# Helical minibinder variants against a TerB family protein

The target is a TerB family tellurite resistance protein from Spirosoma.

Target sequence: MDANKVGSKPAPLTAAPADLYLGLGNVVYALAKVDGGIDPEETRLARQLLGEQPYGELALHTFFLLENCAVPVEEAYDFALRRFTTHRKFLTVPMKKRFVNILLQIAEAHNNTSARELELIQRFRHDLGRL

Starting binder: MEEEERRFAEIDEEILEKAFEDLKEEIENADLPKKRIDALLYALKEFYEDSDDPEEKFNFLIAVRIVLDELAESAKKAKQ

The predicted pose of the binder on its target:
């Protein structure tokens, strides 16, 4: 039996894979907000990078919704980890590395990558490693 | 029109409008701070009315549902 076919359909991609990219959107939002406000240039890059991912439209919608609700950093981070934990079976090591690299790219776009941004990214690496 | 093409185009406007209205009502009745209810309703109405792509609208409604559920769960934990 082909393990890639167990459970078996592209149809689950609309639930499990999409939800992982929603989680990416949550943590990108948390990073963008961690210094107390969302910088326009960081937001533009964050939206560009999210839009390039599978299910990017859905991830961008959640970013917009969190922003409109003024969701705090810790709440958005917890949303992301809950999604990743729920779907850990589909969260591969290459995907974890790609998600961390996206956060690093966003943080580097800031002229002043802050200690808070670096701490959030290191926390994220640690938490993903435990999944 | 081919059956596959008809299915692709077949996000039924009536079904989409019902989903929008159901979600709007659920937000209005959610056990959330009024500021969050107002923000979700504002975002829902603004995006839904501004889009003219049924698939985009549908994906947005999915995202609203997901965020509503997470905010509601977060609010339950805060009340323990």
């Amino acid at each position: 039996m082909d393990a890639n076919k167990v459970g078996s359909k592209p149809a689950p991609l609309t639930a499990a894979p999409a939800d992982l990219y929603l989680g990416l959107g949550n943590v990108v939002y948390a990073l963008a907000k961690v210094d107390g406000g969302i910088d326009p240039e960081e937001t533009r890059l964050a939206r560009q990078l999210l839009g390039e991912q599978p299910y990017g439209e859905l991830a961008l919608h959640t970013f917009f919704l969190l922003e409109n609700c003024a969701v705090p950093v810790e709440e958005a981070y917890d949303f992301a980890l809950r999604r990743f934990t729920t779907h850990r079976k589909f969260l591969t090591v290459p995907m974890k590395k790609r998600f961390v690299n996206i956060l690093l790219q966003i943080a580097e776009a800031h002229n002043n990558t802050s200690a808070r941004e670096l701490e959030l990214i290191q926390r994220f690496r640690h938490d993903l490693g435990r999944l | 029109m081919e059956e596959e093409e008809r299915r692709f185009a077949e996000i039924d406007e009536e079904i989409l409008e019902k989903a929008f209205e159901d979600l709007k009502e659920e937000i209005e009745n959610a056990d959330l701070p009024k500021k969050r209810i107002d923000a979700l309703l504002y975002a829902l109405k603004e995006f839904y009315e501004d889009s003219d792509d049924p698939e985009e609208k549908f994906n947005f409604l999915i995202a609203v549902r997901i965020v509503l559920d997470e905010l509601a769960e977060s609010a339950k934990k805060a009340k323990q």

All structures and binding outcomes here are computed predictions, not measurements.

## Mutant 1

The binder receives Glu56Arg, Asn59Phe and Phe60Val, all in helix 4. In the parent sequence, for now the starting binder, Glu56 sits near the target's like-charged Glu57, Asn59 grazes its Glu57, Leu58 and His61, and Phe60 rests on its His61, Phe64 and Leu65.

With these swaps in place, predicted binding is far worse. The binder shifts, Arg56 forms a salt bridge with target Glu57, and Phe59 leans on the same residue. Val60 reaches only target His61, so lost hydrophobic cover may outweigh the improved charge pairing.

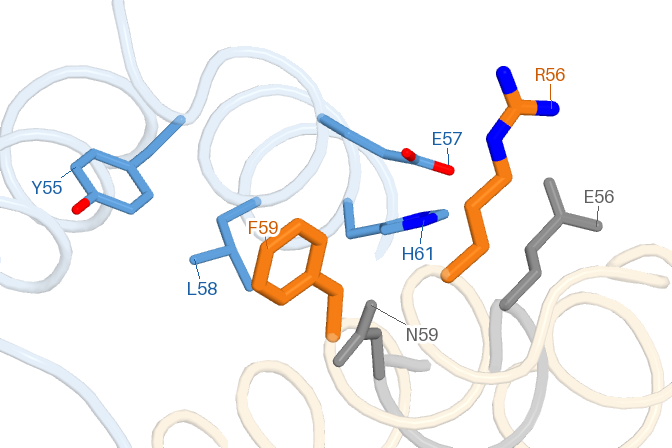
Asn59Phe and Glu56Arg near target Glu57, Leu58 and His61, with old side chains gray, new ones orange and target residues blue. Each close-up shows one of several predicted models, with close polar atoms joined by dashes; the text goes by what most predictions agree on, which may be fewer bonds.

## Mutant 2

The swaps are Arg36Lys, Glu70Tyr and Glu73Gln. Binder Arg36, in helix 3, forms a salt bridge with target Glu75. In helix 4, Glu70 lies on target Phe79 and Glu73 pairs with target Arg82.

When they are introduced, the modelled complex is much weaker, with no reliable placement of the binder. Removing both carboxylates near the target's arginines may contribute.

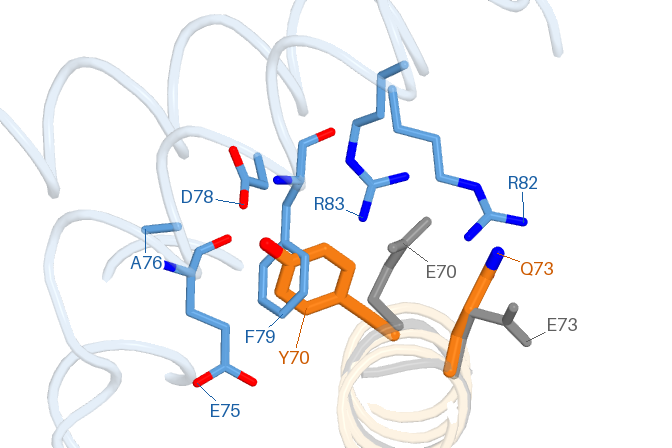
Glu70Tyr and Glu73Gln, overlaid on the parent pose near target Phe79, Arg82 and Arg83.

## Mutant 3

Arg36Tyr, Ala43Ser and Ile66Met replace the binder residues touching target Glu75, Phe64 and Leu22, respectively.

The mutant is predicted to bind more loosely than the parent sequence. Tyr36 meets target Cys69, Ser43 hydrogen-bonds to target Asn68, and Met66 adds target Leu58. However, target Glu75 loses both its salt bridge and its hydrogen bond to binder Ser74, which may explain the decline.

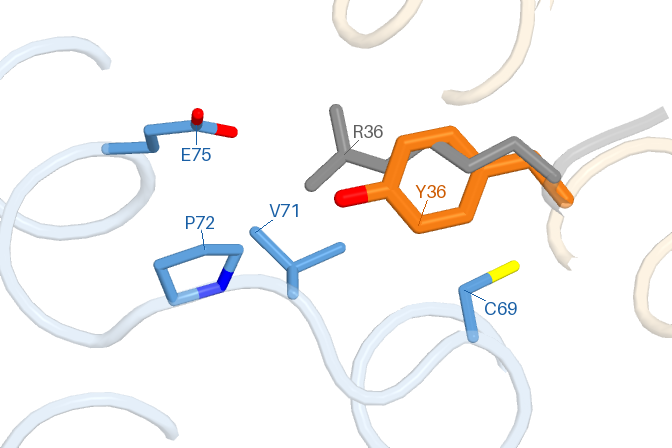
Arg36Tyr beside target Cys69, Val71, Pro72 and Glu75.

## Mutant 4

Glu56Asp, Ile62Val and Glu70Thr shorten helix 4 side chains that lie by target Glu57, Leu58 and Phe79, respectively.

The computed result is a large loss in affinity. In a shifted pose, Asp56 still faces a like charge, Val62 trades target Leu58 for Leu13, and Thr70 stays on target Phe79. The missing negative charge at position 70 is one possible cause.

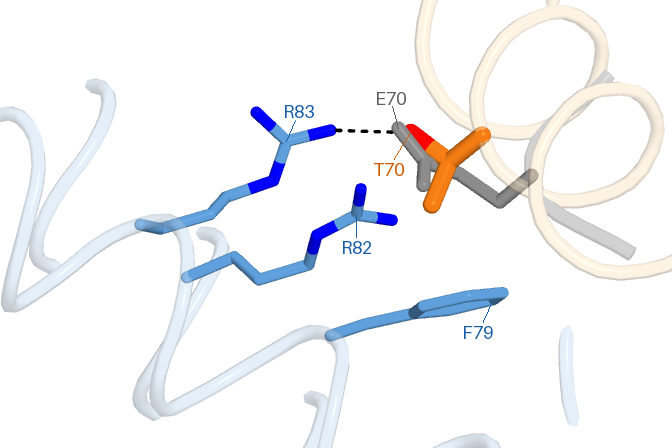
Glu70Thr with target Phe79, Arg82 and Arg83.

## Mutant 5

This mutant carries Phe47His, Ala63Pro and Leu71Phe. Binder Phe47, in helix 3, and Ala63, in helix 4, both touch target His61, while Leu71 meets target Phe79.

The swaps appear to impair predicted binding severely. Pro63 extends to target Leu22 and Leu58, and Phe71 to target Cys69 and Val71, but His47 has no lasting partner. Proline lacks the backbone NH that a helix needs and may strain helix 4.

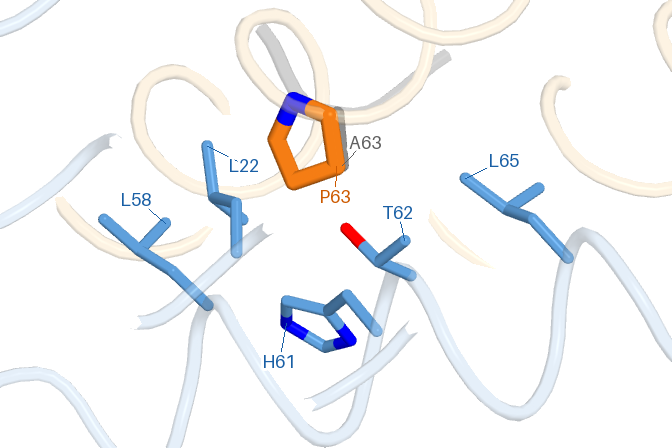
Ala63Pro among target Leu22, Leu58, His61, Thr62 and Leu65.

## Mutant 6

The swaps are Ala39Leu, Val67Gln and Glu73Asn. Binder Ala39 sits against target Cys69, Val67 against target Thr62 and Leu65, and Glu73 against target Arg82.

With these in place, the binder is expected to bind far worse, and its position is uncertain. Glutamine may be too polar for the patch under Val67, though crowding at position 39 or the lost charge at 73 could also matter.

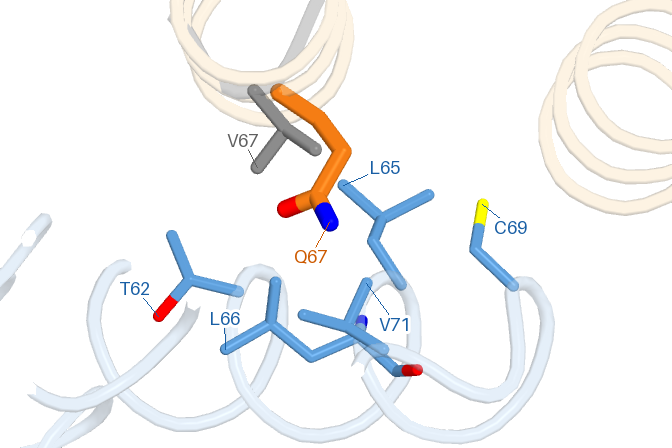
Val67Gln, overlaid on the parent pose near target Thr62, Leu65 and Leu66.

## Mutant 7

Phe60Tyr, Glu70Phe and Lys77Arg all fall in helix 4. Binder Phe60 covers target His61, Phe64 and Leu65, Glu70 touches target Phe79, and Lys77 sits near the like charge of target Arg82.

When these are introduced, the predicted complex is far weaker. Phe70 spreads over target Leu66, Val71, Glu75 and Phe79, but the binder moves and Tyr60 keeps only target His61. Arg77 leaves the repulsion unresolved. The gain at one end seems to cost fit at the other.

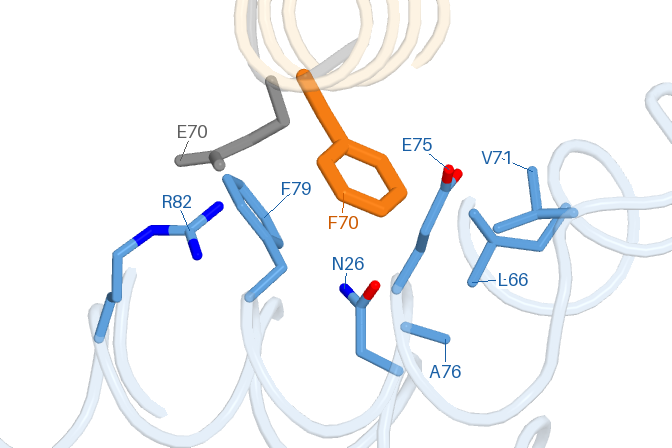
Glu70Phe among target Leu66, Val71, Glu75 and Phe79.

## Mutant 8

Ala43His, Ile66Gln and Glu73Asn replace the binder's contacts with target Phe64, Leu22 and Arg82, respectively.

Modelled binding is much looser than for the parent sequence. His43 and Gln66 hydrogen-bond to target Asn68 and Asn26, respectively, but Asn73 finds no stable partner. The pose changes, breaking the bridge from binder Arg36 to target Glu75. The new hydrogen bonds probably cannot repay the lost salt bridges and nonpolar contact.

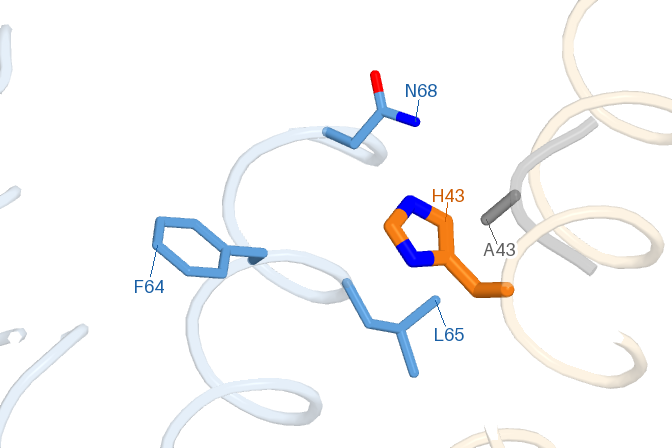
Ala43His beside target Phe64, Leu65 and Asn68.

## Mutant 9

The binder takes Arg36Leu, Phe47Gln and Leu71Ile, at positions that meet target Glu75, His61 and Phe79, respectively.

The prediction is a steep loss in affinity, with no dependable binding geometry. Leucine cannot form a salt bridge and glutamine has no aromatic face, so helix 3 may lose its grip at both ends.

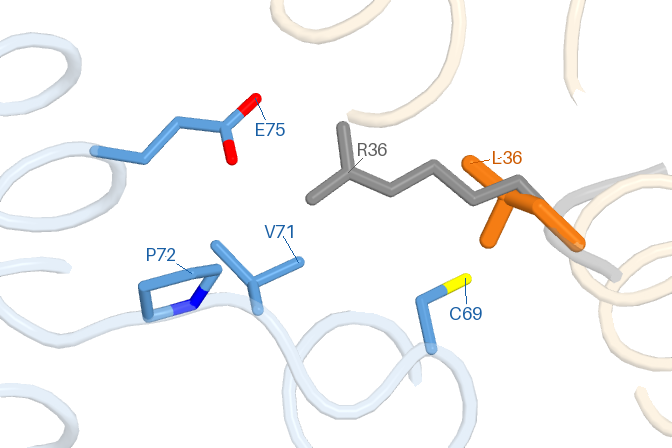
Arg36Leu, overlaid on the parent pose near target Cys69 and Glu75.

## Mutant 10

Arg36Gln, Leu40Val and Phe47Tyr all lie in helix 3, where the original residues touch target Glu75, Cys69 and His61, respectively.

Together they appear to damage computed binding badly, and no convincing pose emerges. The lost charge, shorter side chain and added hydroxyl cannot be judged separately.

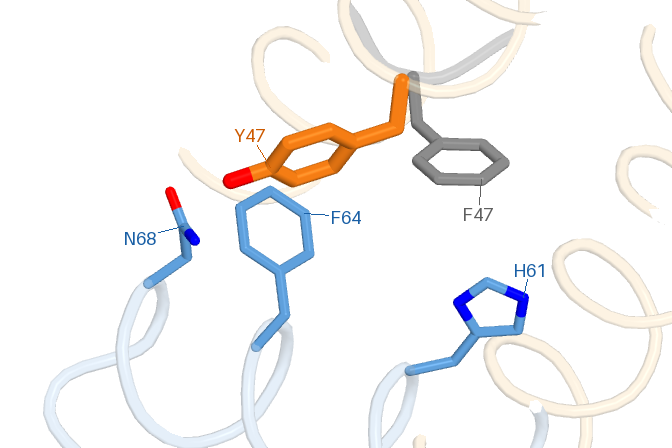
Phe47Tyr, overlaid on the parent pose near target His61, Phe64 and Asn68.

## Mutant 11

The swaps are Leu40Val, Asn59Ser and Glu70Trp. Binder Leu40 rests on target Cys69, Asn59 brushes target Glu57, Leu58 and His61, and Glu70 lies on target Phe79.

With them in place, predicted binding is far poorer and the docking is unresolved. Valine favors helices less than leucine does, and tryptophan replaces a charge with bulk. Either could be responsible.

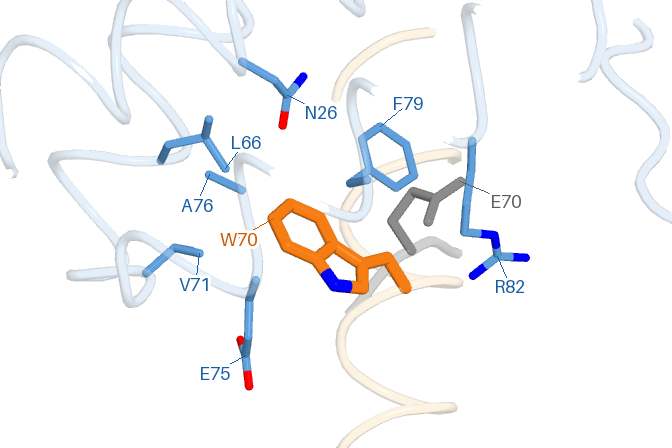
Glu70Trp with target Leu66, Glu75, Phe79 and Arg82.

## Mutant 12

Ala39Gly, Phe60Leu and Ala63Gly each trim a binder side chain. Ala39 touches target Cys69, Phe60 spans target His61, Phe64 and Leu65, and Ala63 meets target His61.

When they are introduced, the computed complex is much weaker. The glycines hardly reach the target, and Leu60 retains only target His61. Thinner packing and more flexible helices are the likely costs.

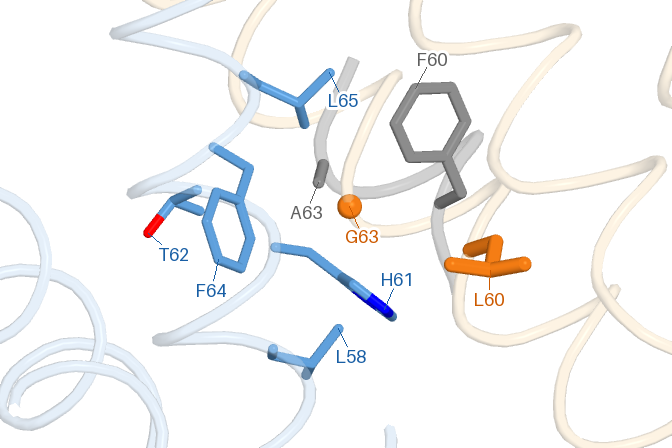
Phe60Leu and Ala63Gly opposite target His61, Phe64 and Leu65.

## Mutant 13

The swaps are Ala9Glu in helix 1, Glu10Ala in a loop and Tyr42His in helix 3. Binder Tyr42 skims target Asn68, and the other two make no persistent contact.

The mutant is predicted to bind more tightly than the parent sequence and takes its place. None of the new residues holds the target steadily, so their contacts do not explain the gain.

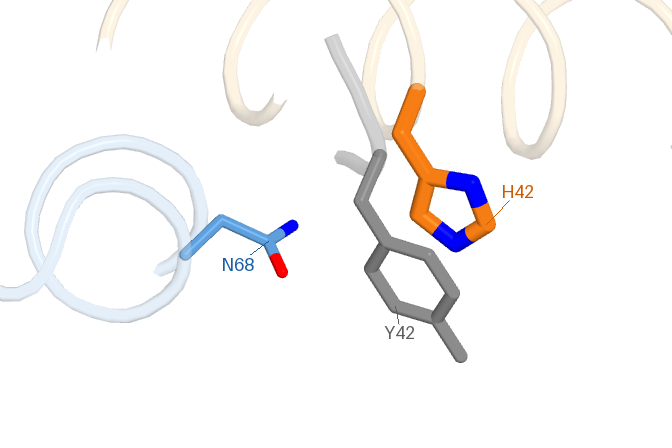
Tyr42His near target Asn68.

## Mutant 14

The new parent sequence receives Arg36Tyr, Glu70Asp and Leu71Phe. Binder Arg36 pairs with target Glu75, Glu70 now bridges to target Arg83, and both Glu70 and Leu71 touch target Phe79.

The modelled outcome is a large drop in affinity, without a trustworthy pose. Tyrosine removes one salt bridge, and aspartate may be too short to keep the other.

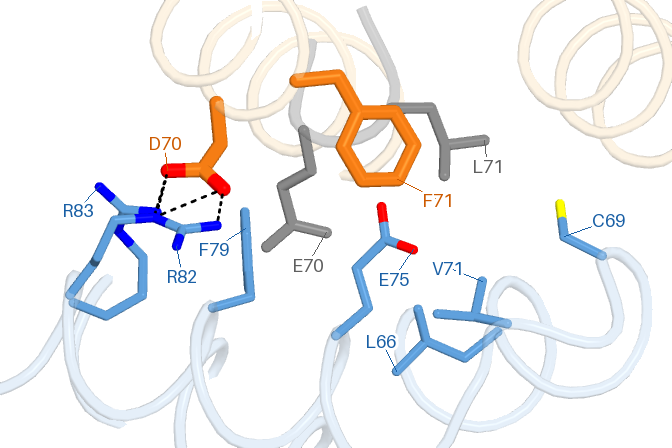
Glu70Asp and Leu71Phe with target Glu75, Phe79, Arg82 and Arg83.

## Mutant 15

This mutant combines Leu40Gln, Ile62Leu and Leu71Phe. Binder Leu40 meets target Cys69, Ile62 sits on target Leu13 and Leu58, and Leu71 lies against target Phe79.

The swaps appear to weaken predicted binding greatly, leaving the binder's placement in doubt. A polar amide against target Cys69 is a plausible but untested cause.

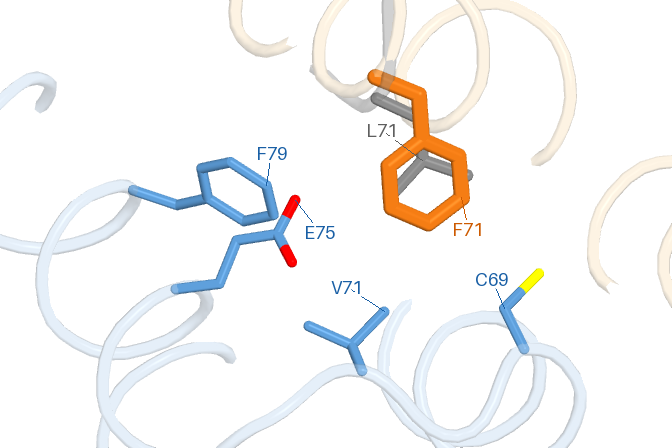
Leu71Phe, overlaid on the parent pose near target Cys69, Val71 and Phe79.

## Mutant 16

Ile62Ala, Ala63Val and Leu71Phe all lie in helix 4. Binder Ile62 touches target Leu13 and Leu58, Ala63 touches target His61, and Leu71 touches target Phe79.

With these in place, the binder is predicted to bind better, and the mutant becomes the parent sequence. The pose adjusts, with Ala62 keeping target Leu13 while Val63 fills the space among target Leu22, Leu58, His61 and Thr62. Phe71 spans target Cys69, Val71 and Phe79. Fuller nonpolar packing probably helps, but no swap earns the credit alone, and Leu71Phe also occurs in mutants that fare badly.

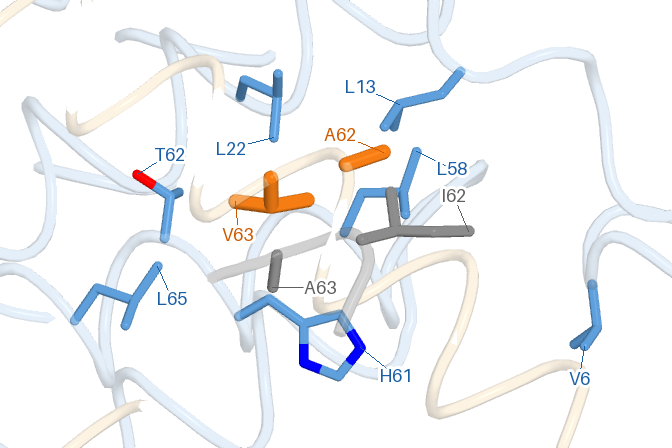
Ala63Val and Ile62Ala among target Leu13, Leu22, Leu58, His61 and Thr62.

## What the target wants from a binder

The best design is mutant 16, which carries Ala9Glu, Glu10Ala, Tyr42His, Ile62Ala, Ala63Val and Leu71Phe. It is predicted to bind better than the starting binder, with a confidently modelled interface.

Final binder: MEEEERRFEAIDEEILEKAFEDLKEEIENADLPKKRIDALLHALKEFYEDSDDPEEKFNFLAVVRIVLDEFAESAKKAKQ

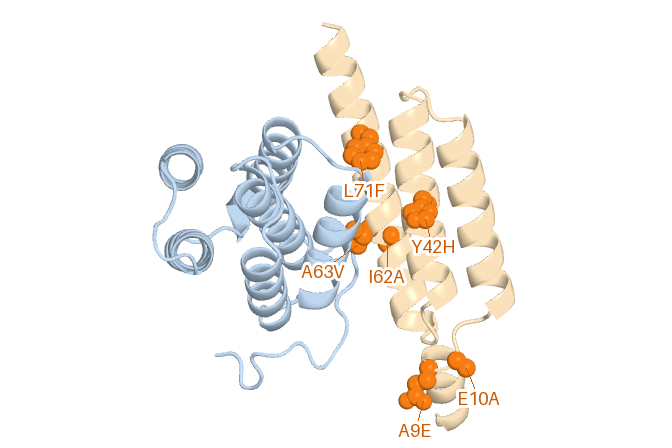
The final complex, with the target pale blue, the binder pale orange and side chains that differ from the start as orange spheres.

The predictions favor a largely nonpolar face on binder helices 3 and 4. Phe47 and Phe60 cover target His61 and Phe64, while Val64 and Val67 rest on target Leu65. Small Ala62 accompanies branched Val63 and Ile66 along target Leu13, Leu22 and Leu58. Ala39, Leu40 and aromatic Phe71 gather around target Cys69, and Ala43 sits against target Phe64.

They also favor complementary polar groups beside this face. Binder Arg36 and Ser74 engage target Glu75, Glu70 bridges to target Arg82 and Arg83, and Glu73 lies against target Arg82.

Every mutant that replaces binder Arg36, Leu40, Phe47, Phe60 or Glu70 has lower predicted affinity. The predictions also disfavor proline or glycine within the contact helices, and polar replacements at positions 43, 66 and 67, even where a hydrogen bond forms. Because the swaps always come in groups, these preferences remain inferences.